Fitting a nanobody to a Paenibacillus DUF6916 domain

How does a binder cover a surface where greasy side chains lie among charges of both signs and exposed backbone? That is the problem posed by this site, formed largely by strands of a DUF6916 domain-containing protein from Paenibacillus. All structures and outcomes here are computed: binding effects are predicted from modelled interfaces, not measured.

Target sequence: MRADSFSSFHGALHTGFKVLLEESEAELILIEAKDTGTSPDYEQFSLLFAGPPEPFFPQQIYLFQHPQLGELHLFTVPVGKNPEGFLYEVIFSRPLAAQ

Starting nanobody: EVQLVESGGGLVQAGGSLRLSCAASGRTDSIYETGWFRQAPGKERTFVARIILDFDSTYYADSVKGRFTISRDNAKNTVYLQMNSLKPEDTAIYYCAARALLSYSSVAEYWGQGTQVTVSS

Predicted complex (target, then binder):
């Protein structure tokens, strides 16, 4: 069973992920997991994370650490900002043909 | 609360162009993303294009890349979909959708009523 499945992330809703930068780290909270196109042959879903006003995470792959999901390398895209911080999206789009 | 109204749909010949508009009203300052989706007869609604407002990042379905362009005006209340090189398979009801941040940990999604686009061969 993959640690990066939709069901695994759905189970981690409203929990904190530690996200590592070269010399710092921040906690991002998973606030939404949305199934956007899953079928028997394909899995597509999106994750929305809320983060602090600092540091800012430019679009790139980051190392996420979570007590239950372990270490994950997630392509992270900033999608919003407000006085409380930034909003980030991670999209998974992959075939499930490896049966 | 946010209300979305699409306009600009119609009948057009294959190879032609249309420009759709999505006008937002209400608490529009909370919107961080606006997108276009379409639903052909007898099919599920599918993604077309979206724009991330604070970063001007745009994303497109593979089937429309190079033909469609999503944009917004400086007022931030209207998002456009410029559709060029239209094909009969682009025939669908086109819906505008917006995502808004209600609070630090809460988001909402709003949908317009849809506008019909019909592409004749």
């Amino acid at each position: 069973m993959r640690a990066d499945s939709f069901s695994s992330f759905h189970g981690a809703l409203h929990t904190g992920f530690k996200v590592l930068l070269e010399e710092s780290e921040a906690e991002l909270i998973l606030i939404e997991a949305k199934d956007t196109g899953t079928s028997p042959d394909y899995e597509q879903f999106s994750l929305l994370f809320a983060g602090p006003p600092e540091p800012f995470f430019p679009q790139q792959i980051y190392l996420f650490q979570h007590p239950q999901l372990g270490e994950l390398h997630l392509f992270t895209v900033p999608v919003g900002k407000n006085p409380e911080g930034f909003l980030y999206e991670v999209i998974f789009s992959r075939p499930l043909a490896a049966q | 609360e946010v209300q979305l109204v699409e306009s600009g749909g119609g009948l057009v010949q294959a190879g032609g162009s249309l420009r759709l508009s999505c006008a937002a009203s209400g608490r529009t300052d909370s919107i961080y993303e606006t997108g276009w989706f379409r639903q052909a007869p007898g099919k599920e609604r599918t993604f077309v294009a979206r724009i991330i407002l604070d970063f001007d990042s745009t994303y497109y379905a593979d089937s429309v890349k190079g033909r469609f362009t999503i944009s917004r005006d400086n007022a931030k209340n209207t998002v456009y979909l410029q559709m060029n090189s239209l094909k009969p398979e682009d025939t669908a009801i086109y819906y505008c959708a917006a995502r808004a941040l209600l609070s630090y940990s809460s988001v909402a999604e709003y949908w317009g009523q849809g506008t019909q686009v019909t592409v004749s061969s």

Numbering is sequential along each chain rather than following an antibody scheme. Every swap is made in the binder, on the working design, meaning the best so far. At the outset, the binder's CDR1 and CDR2 loops gather around target Val79, while CDR3 reaches across to target Ala50 and Gly51. Binder Arg50, Arg99 and Glu109 form salt bridges with target Glu89, Glu32 and Lys34, respectively.

Design 1. Tyr32 in CDR1 rests on target Val79 and Leu87, while Asp54 in CDR2 lies against target Lys81 and hydrogen-bonds to its backbone. Relative to the starting design, would Tyr32Trp with Asp54Gly be expected to raise or lower binding? Prediction: Lower it greatly, most likely. No reliable bound arrangement emerges. A bulkier ring and the removal of a hydrogen-bonding side chain could each contribute, and this pairing cannot separate them.

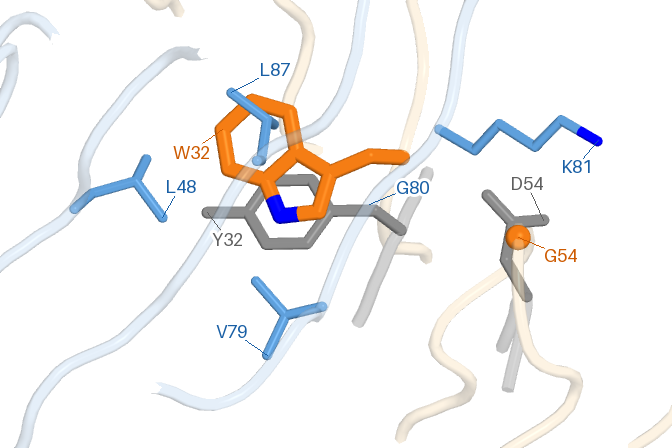
Tyr32Trp and Asp54Gly near target Val79, Lys81 and Leu87, with old side chains gray, new ones orange and target residues blue, as in all the close-ups. Throughout, dashed lines are the polar contacts of just the one model drawn; the text goes by what most predictions agree on, which may be fewer bonds.

Design 2. Ile52 in CDR2 touches target Val79. Which better describes the Ile52Leu variant: a stronger binder than the working design, or a weaker one? Prediction: A stronger binder. Leucine touches the same valine, so the contacts do not explain the gain; perhaps losing the branch next to the backbone eases the loop. This becomes the working design.

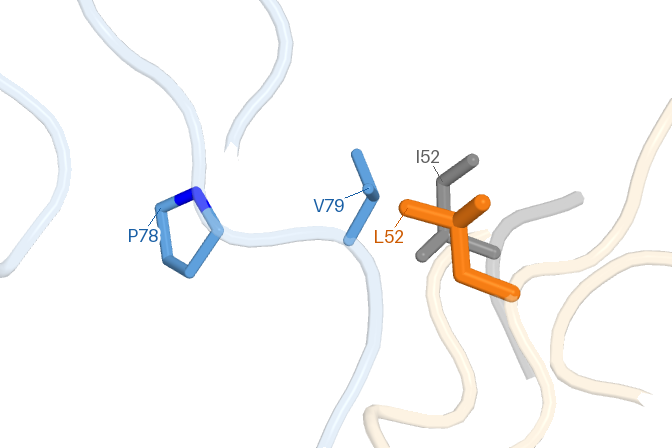
Ile52Leu beside target Pro78 and Val79.

Design 3. Asp54 sits against target Gly80 and Lys81, bonded to the latter's backbone, and binder Tyr59 grazes target Val77. With Asp54Glu and Tyr59Val, does the nanobody still hold on as well as before? Prediction: No, it holds on far less well. Glu54 still touches target Lys81 but loses Gly80 and the hydrogen bond, and Val59 has no consistent partner. Glutamate may be too long for that bond, though either swap could be responsible.

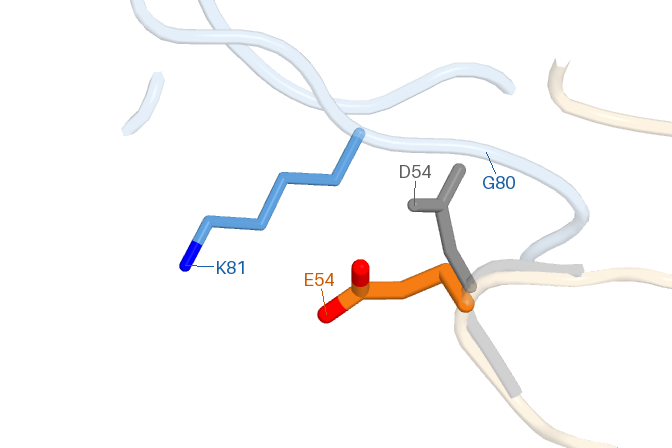
Asp54Glu beside target Gly80 and Lys81.

Design 4. Ser105 in CDR3 brushes target His14 and Ile31. Does binding get worse or better with Ser105Thr? Prediction: Most likely neither. Threonine, with its extra methyl group, settles against target Ile31, and the backbone of binder Tyr104 gains a hydrogen bond to target Glu84. These additions apparently count for little, and the serine stays.

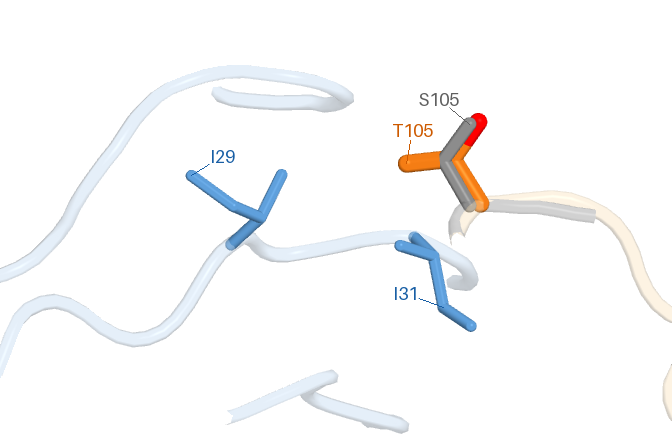
Ser105Thr near target Ile29 and Ile31.

Design 5. Leu52 leans on target Val79. Would Leu52Gly, which removes the side chain, be expected to raise or lower binding? Prediction: Raise it, most likely. Gly52 has no lasting target contact, but binder Phe55 and Leu101 now reach target Lys81, Leu101 leaves target Leu87, and the backbone of binder Tyr104 bonds to target Glu84. The extra room or flexibility may let the loops resettle. Gly52 is carried forward.

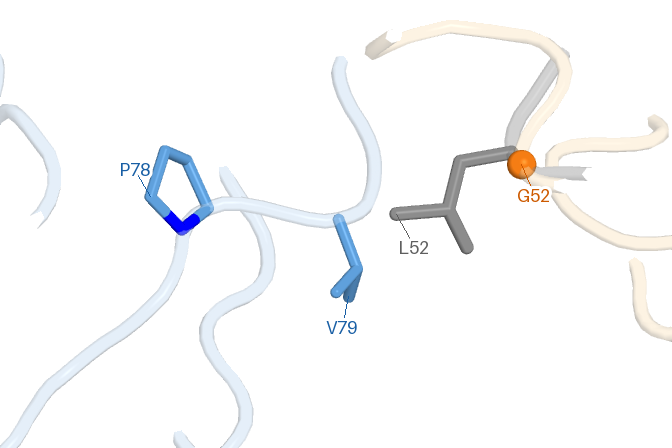
Leu52Gly beside target Pro78 and Val79.

Design 6. Leu102 in CDR3 only skims target Asn82. Is the Leu102Tyr variant a stronger binder than the working design, or a weaker one? Prediction: A weaker one. Tyrosine makes the same glancing contact, so the interface offers no clear explanation. Leu102 is retained.

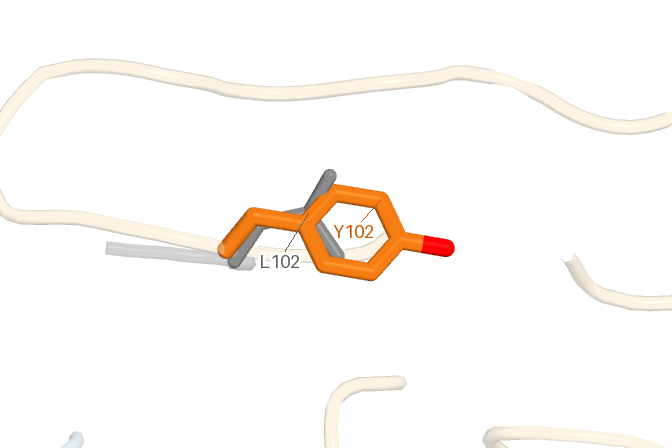
Leu102Tyr, with no target residue close enough to be drawn.

Design 7. Asp54 still nestles against target Gly80 and Lys81, with its hydrogen bond to the backbone. Does the Asp54Tyr variant hold onto the target as well as before? Prediction: No, it holds on far less well. The complex can no longer be modelled with confidence. A large neutral ring probably cannot replace a short carboxylate tucked against the backbone beside a lysine.

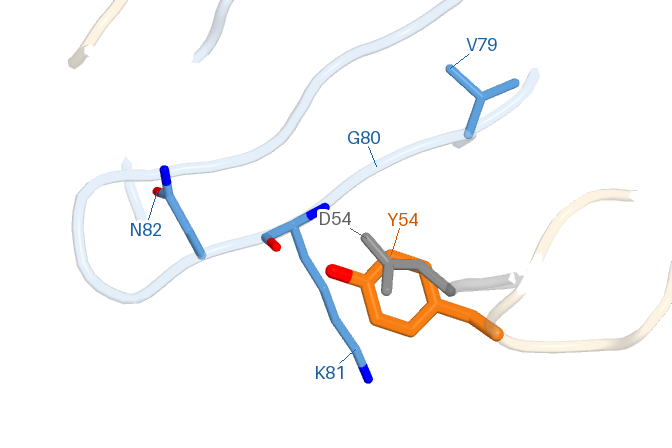
Asp54Tyr laid onto the earlier design's pose, near target Gly80, Lys81 and Asn82.

Design 8. Phe55 in CDR2 is surrounded by target Phe56, Pro78, Val79, Gly80, Lys81 and Phe86. Does binding get worse or better with Phe55Tyr? Prediction: Much worse, most likely. There is no dependable pose to inspect. The only addition is a hydroxyl, which this largely nonpolar pocket may have neither the room nor a hydrogen-bond partner to accommodate.

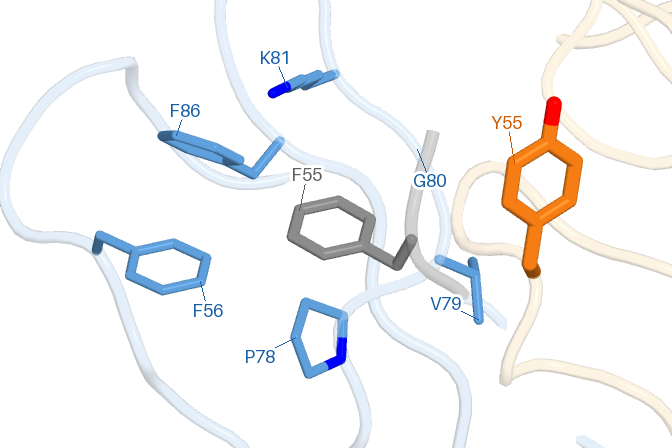
Phe55Tyr laid onto the earlier design's pose, among target Phe56, Pro78, Val79 and Phe86.

Design 9. Tyr32 now covers target Val79, Gly80 and Leu87. Would Tyr32Trp, on its own, be expected to raise or lower binding? Prediction: Lower it sharply, most likely. Tryptophan gains target Leu48 but gives up Gly80. Binder Phe55 and Leu101 both lose target Lys81, and Leu101 trades target Asn82 for Leu87. The different ring seems to unsettle its neighbours' fit along this strand.

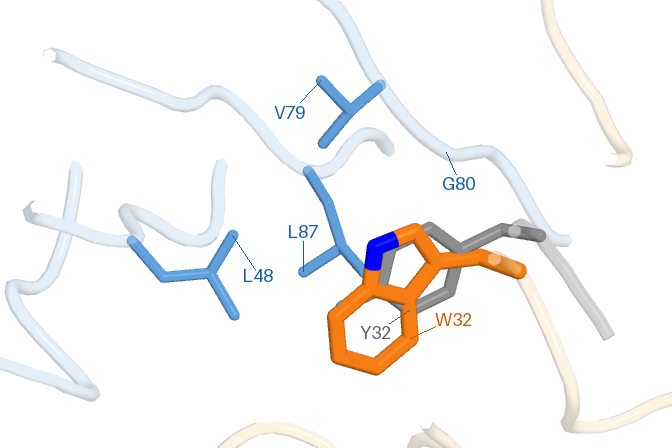
Tyr32Trp among target Leu48, Val79, Gly80 and Leu87.

Design 10. Tyr32, on the same target patch, can also be stripped of its hydroxyl. Which better describes the Tyr32Phe variant: a stronger binder or a weaker one? Prediction: A much weaker one. Phenylalanine keeps target Val79 and Leu87 but loses Gly80. Binder Leu101 slips off target Lys81 and Asn82, and binder Val107 off target Leu87. Since tryptophan also fares poorly, tyrosine's particular shape and hydroxyl probably matter, although no hydrogen bond from it to the target is seen.

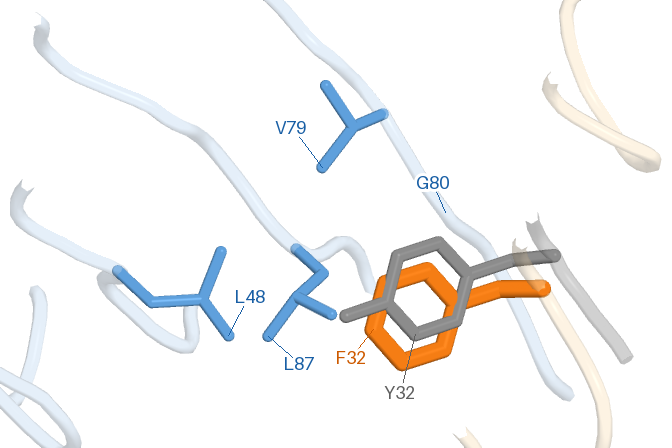
Tyr32Phe beside target Val79, Gly80 and Leu87.

Design 11. Asp54 grips the backbone of target Lys81, while Ser105 lightly touches target Ile31 and Ala50. With Asp54Tyr and Ser105Gly together, does the nanobody hold on as well as before? Prediction: No, far less well. No credible complex results. Asp54Tyr does this by itself, so we learn only that Gly105 does not rescue it.

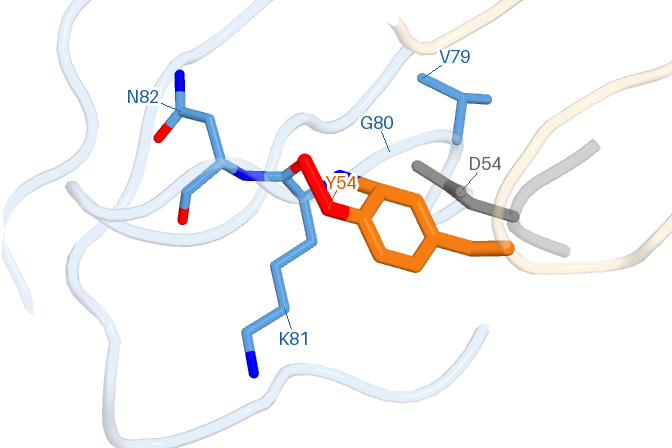
Asp54Tyr near target Val79, Gly80, Lys81 and Asn82.

Design 12. Arg50 in CDR2 forms a salt bridge with target Glu89. Tyr104 in CDR3 lies over target Ala50, Gly51 and Glu84, its backbone bonded to that glutamate. Does binding get worse or better with Arg50Lys and Tyr104Phe? Prediction: Most likely neither. Lys50 scarcely reaches target Glu89, while Phe104 keeps the tyrosine's contacts and adds target Ile29. Both swaps may be harmless, or a loss may cancel a gain. Neither is kept.

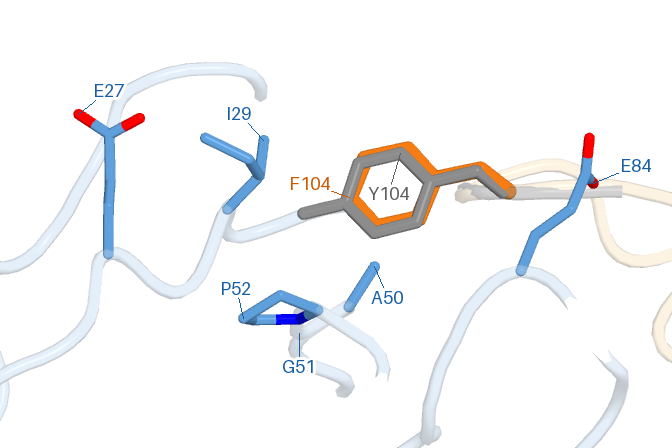
Tyr104Phe near target Ile29, Ala50, Gly51 and Glu84.

Design 13. Leu101 in CDR3 lies against target Lys81 and Asn82. Would Leu101Ala be expected to raise or lower binding? Prediction: Lower it, most likely. Alanine makes only faint contact with target Asn82 and Leu87. A lone methyl group is probably too short to fill the space between loop and target.

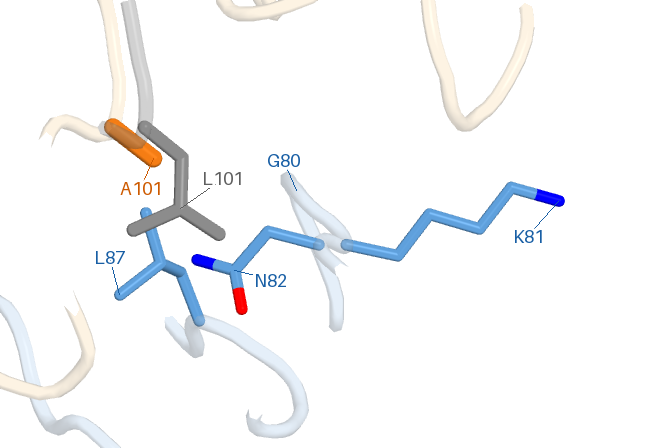
Leu101Ala near target Lys81, Asn82 and Leu87.

Design 14. Arg99 in CDR3 pairs with target Glu32 but also sits near the like charge of target Lys34. Is the Arg99Asp variant a stronger binder or a weaker one? Prediction: A far weaker one. Its placement on the target becomes uncertain. Reversing the charge presumably turns a salt bridge into repulsion, and any attraction to target Lys34 is evidently not enough to compensate.

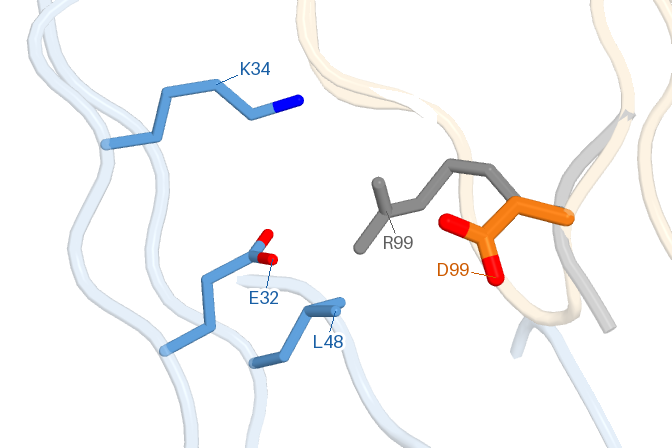
Arg99Asp laid onto the earlier design's pose, near target Glu32, Lys34 and Leu48.

Design 15. Phe55 occupies the pocket lined by target Phe56, Pro78 and Phe86, and Leu101 touches target Lys81 and Asn82. With Phe55Ile and Leu101Phe, does the nanobody still hold on as well? Prediction: No, it holds on far less well. No trustworthy pose is found. Branched isoleucine may fill the pocket poorly compared with a flat ring, but the new ring at binder position 101 could also be at fault.

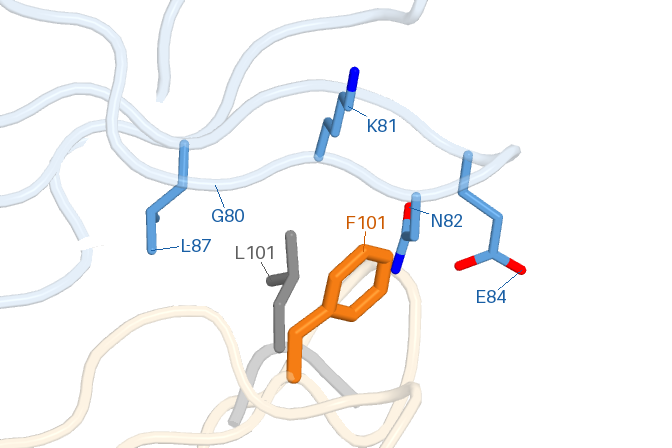
Leu101Phe laid onto the earlier design's pose, near target Lys81, Asn82 and Leu87.

Design 16. Val107 in CDR3 contacts target Ile31 and Leu87. Does binding get worse or better with Val107Leu? Prediction: Worse, most likely. Leucine keeps those partners and reaches target Glu32, while binder Leu101 loses target Lys81 and gains a backbone hydrogen bond to target Asn82. The longer side chain may shift the loop, or press nonpolar atoms against a glutamate needed for a salt bridge.

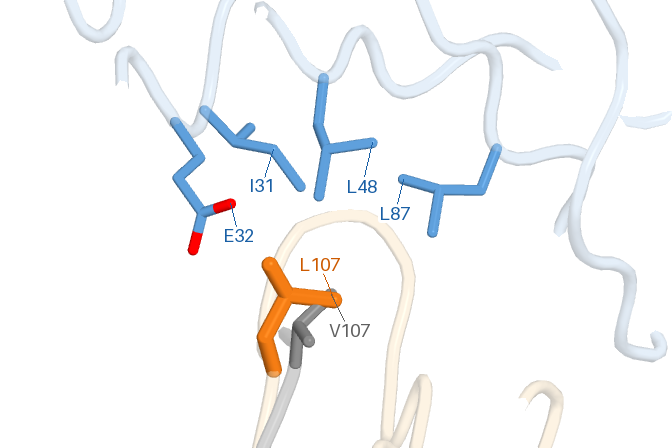
Val107Leu among target Ile31, Glu32, Leu48 and Leu87.

Design 17. Leu101 remains against target Lys81 and Asn82. Relative to the working design, would Leu101Arg be expected to raise or lower binding? Prediction: Raise it, most likely. Arginine lies on target Leu87 instead, and binder Tyr104 gains a hydrogen bond to the backbone of target Gly51. Binder Tyr32 loses target Gly80, and binder Val107 loses target Leu87. No new salt bridge appears, so the benefit may come from a long chain reaching surface that alanine cannot cover. Arg101 joins the working design.

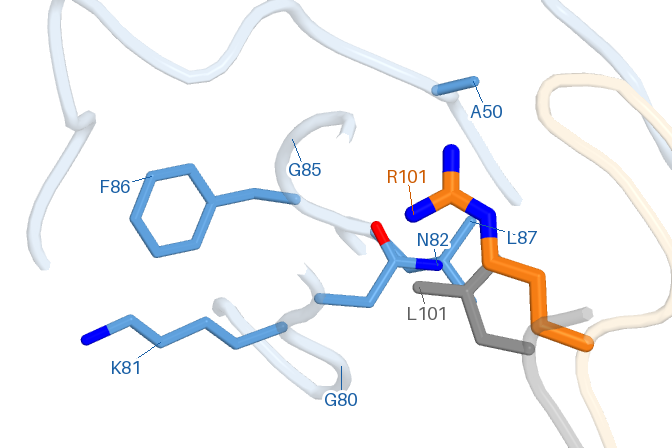
Leu101Arg near target Lys81, Asn82 and Leu87.

Design 18. Asp54 bonds to the backbone of target Lys81, and next to it Phe55 fills the pocket by target Phe56 and Phe86. Does combining Asp54Asn and Phe55Leu give a stronger binder or a weaker one? Prediction: A much weaker one. Modelling yields no convincing complex. Asparagine keeps roughly the shape but drops the charge, and leucine stays greasy but drops the ring; either loss, or both, could be responsible.

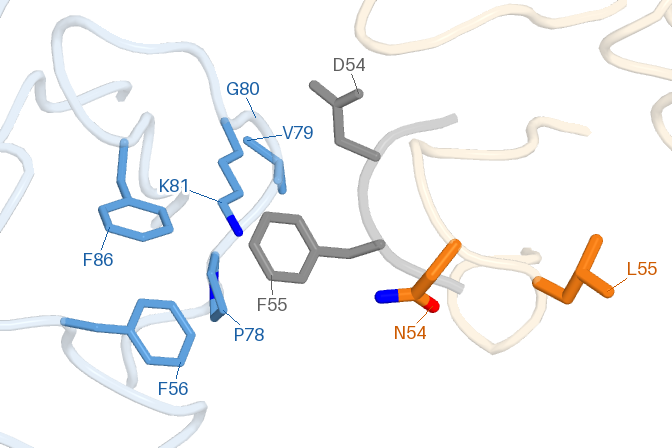
Asp54Asn and Phe55Leu laid onto the earlier design's pose, near target Phe56, Pro78, Lys81 and Phe86.

Design 19. Gly52 has no regular partner on the target, and Ser105 just brushes target Ile31. With Gly52Leu and Ser105Arg, does the nanobody still hold on as well as before? Prediction: Yes, and even better. Leu52 returns to target Val79, Arg105 stretches over target Ile29 and Ile31, and binder Tyr32 regains target Gly80. Arginine's hydrocarbon stem may suit those isoleucines, but neither swap can be credited alone, and glycine was earlier favored over leucine at position 52. Both swaps are kept.

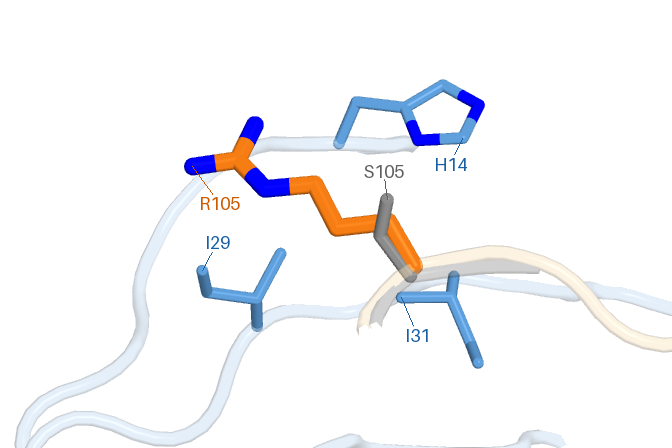
Ser105Arg near target His14, Ile29 and Ile31.

Design 19 is the best overall. It differs from the start by Ile52Leu, Leu101Arg and Ser105Arg, and is predicted to bind far better, with a confidently modelled interface.

Final nanobody: EVQLVESGGGLVQAGGSLRLSCAASGRTDSIYETGWFRQAPGKERTFVARILLDFDSTYYADSVKGRFTISRDNAKNTVYLQMNSLKPEDTAIYYCAARARLSYRSVAEYWGQGTQVTVSS

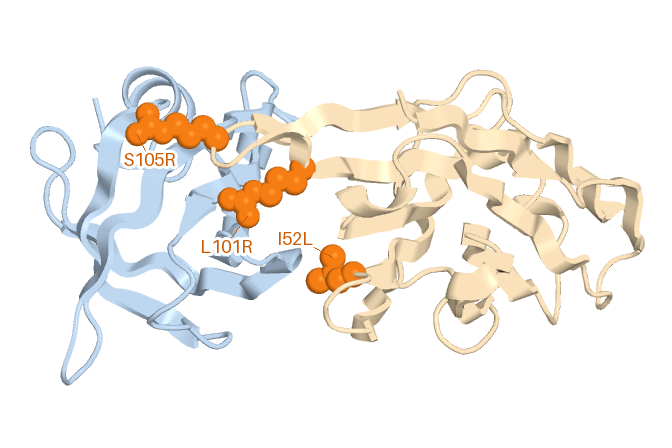
The whole final complex, with the target pale blue, the binder pale orange and side chains that differ from the start as orange spheres.

So what does this target want? The predictions favor a closely matched fit around target residues 78 to 81: binder Tyr32 over Val79 and Leu87, a short acidic Asp54 at the backbone of Lys81, and a plain aromatic Phe55 in the pocket by Phe56 and Phe86. They also favor binder Arg99 opposite target Glu32. Every design that alters one of these binder positions is predicted to bind far worse, though some also carry another swap.

Elsewhere there is more freedom. The predictions favor a long arginine at binder position 101 against target Leu87, and welcome another at 105 over target Ile29 and Ile31, at least alongside Leu52. Position 52 accepts leucine or glycine, and 104 keeps its contacts with either tyrosine or phenylalanine. The salt bridges from binder Arg50 and Glu109 persist, but their individual worth is untested. Beyond disturbing the core, the changes the predictions advise against are trimming binder position 101 to alanine, enlarging Val107 to leucine and replacing Leu102 with tyrosine.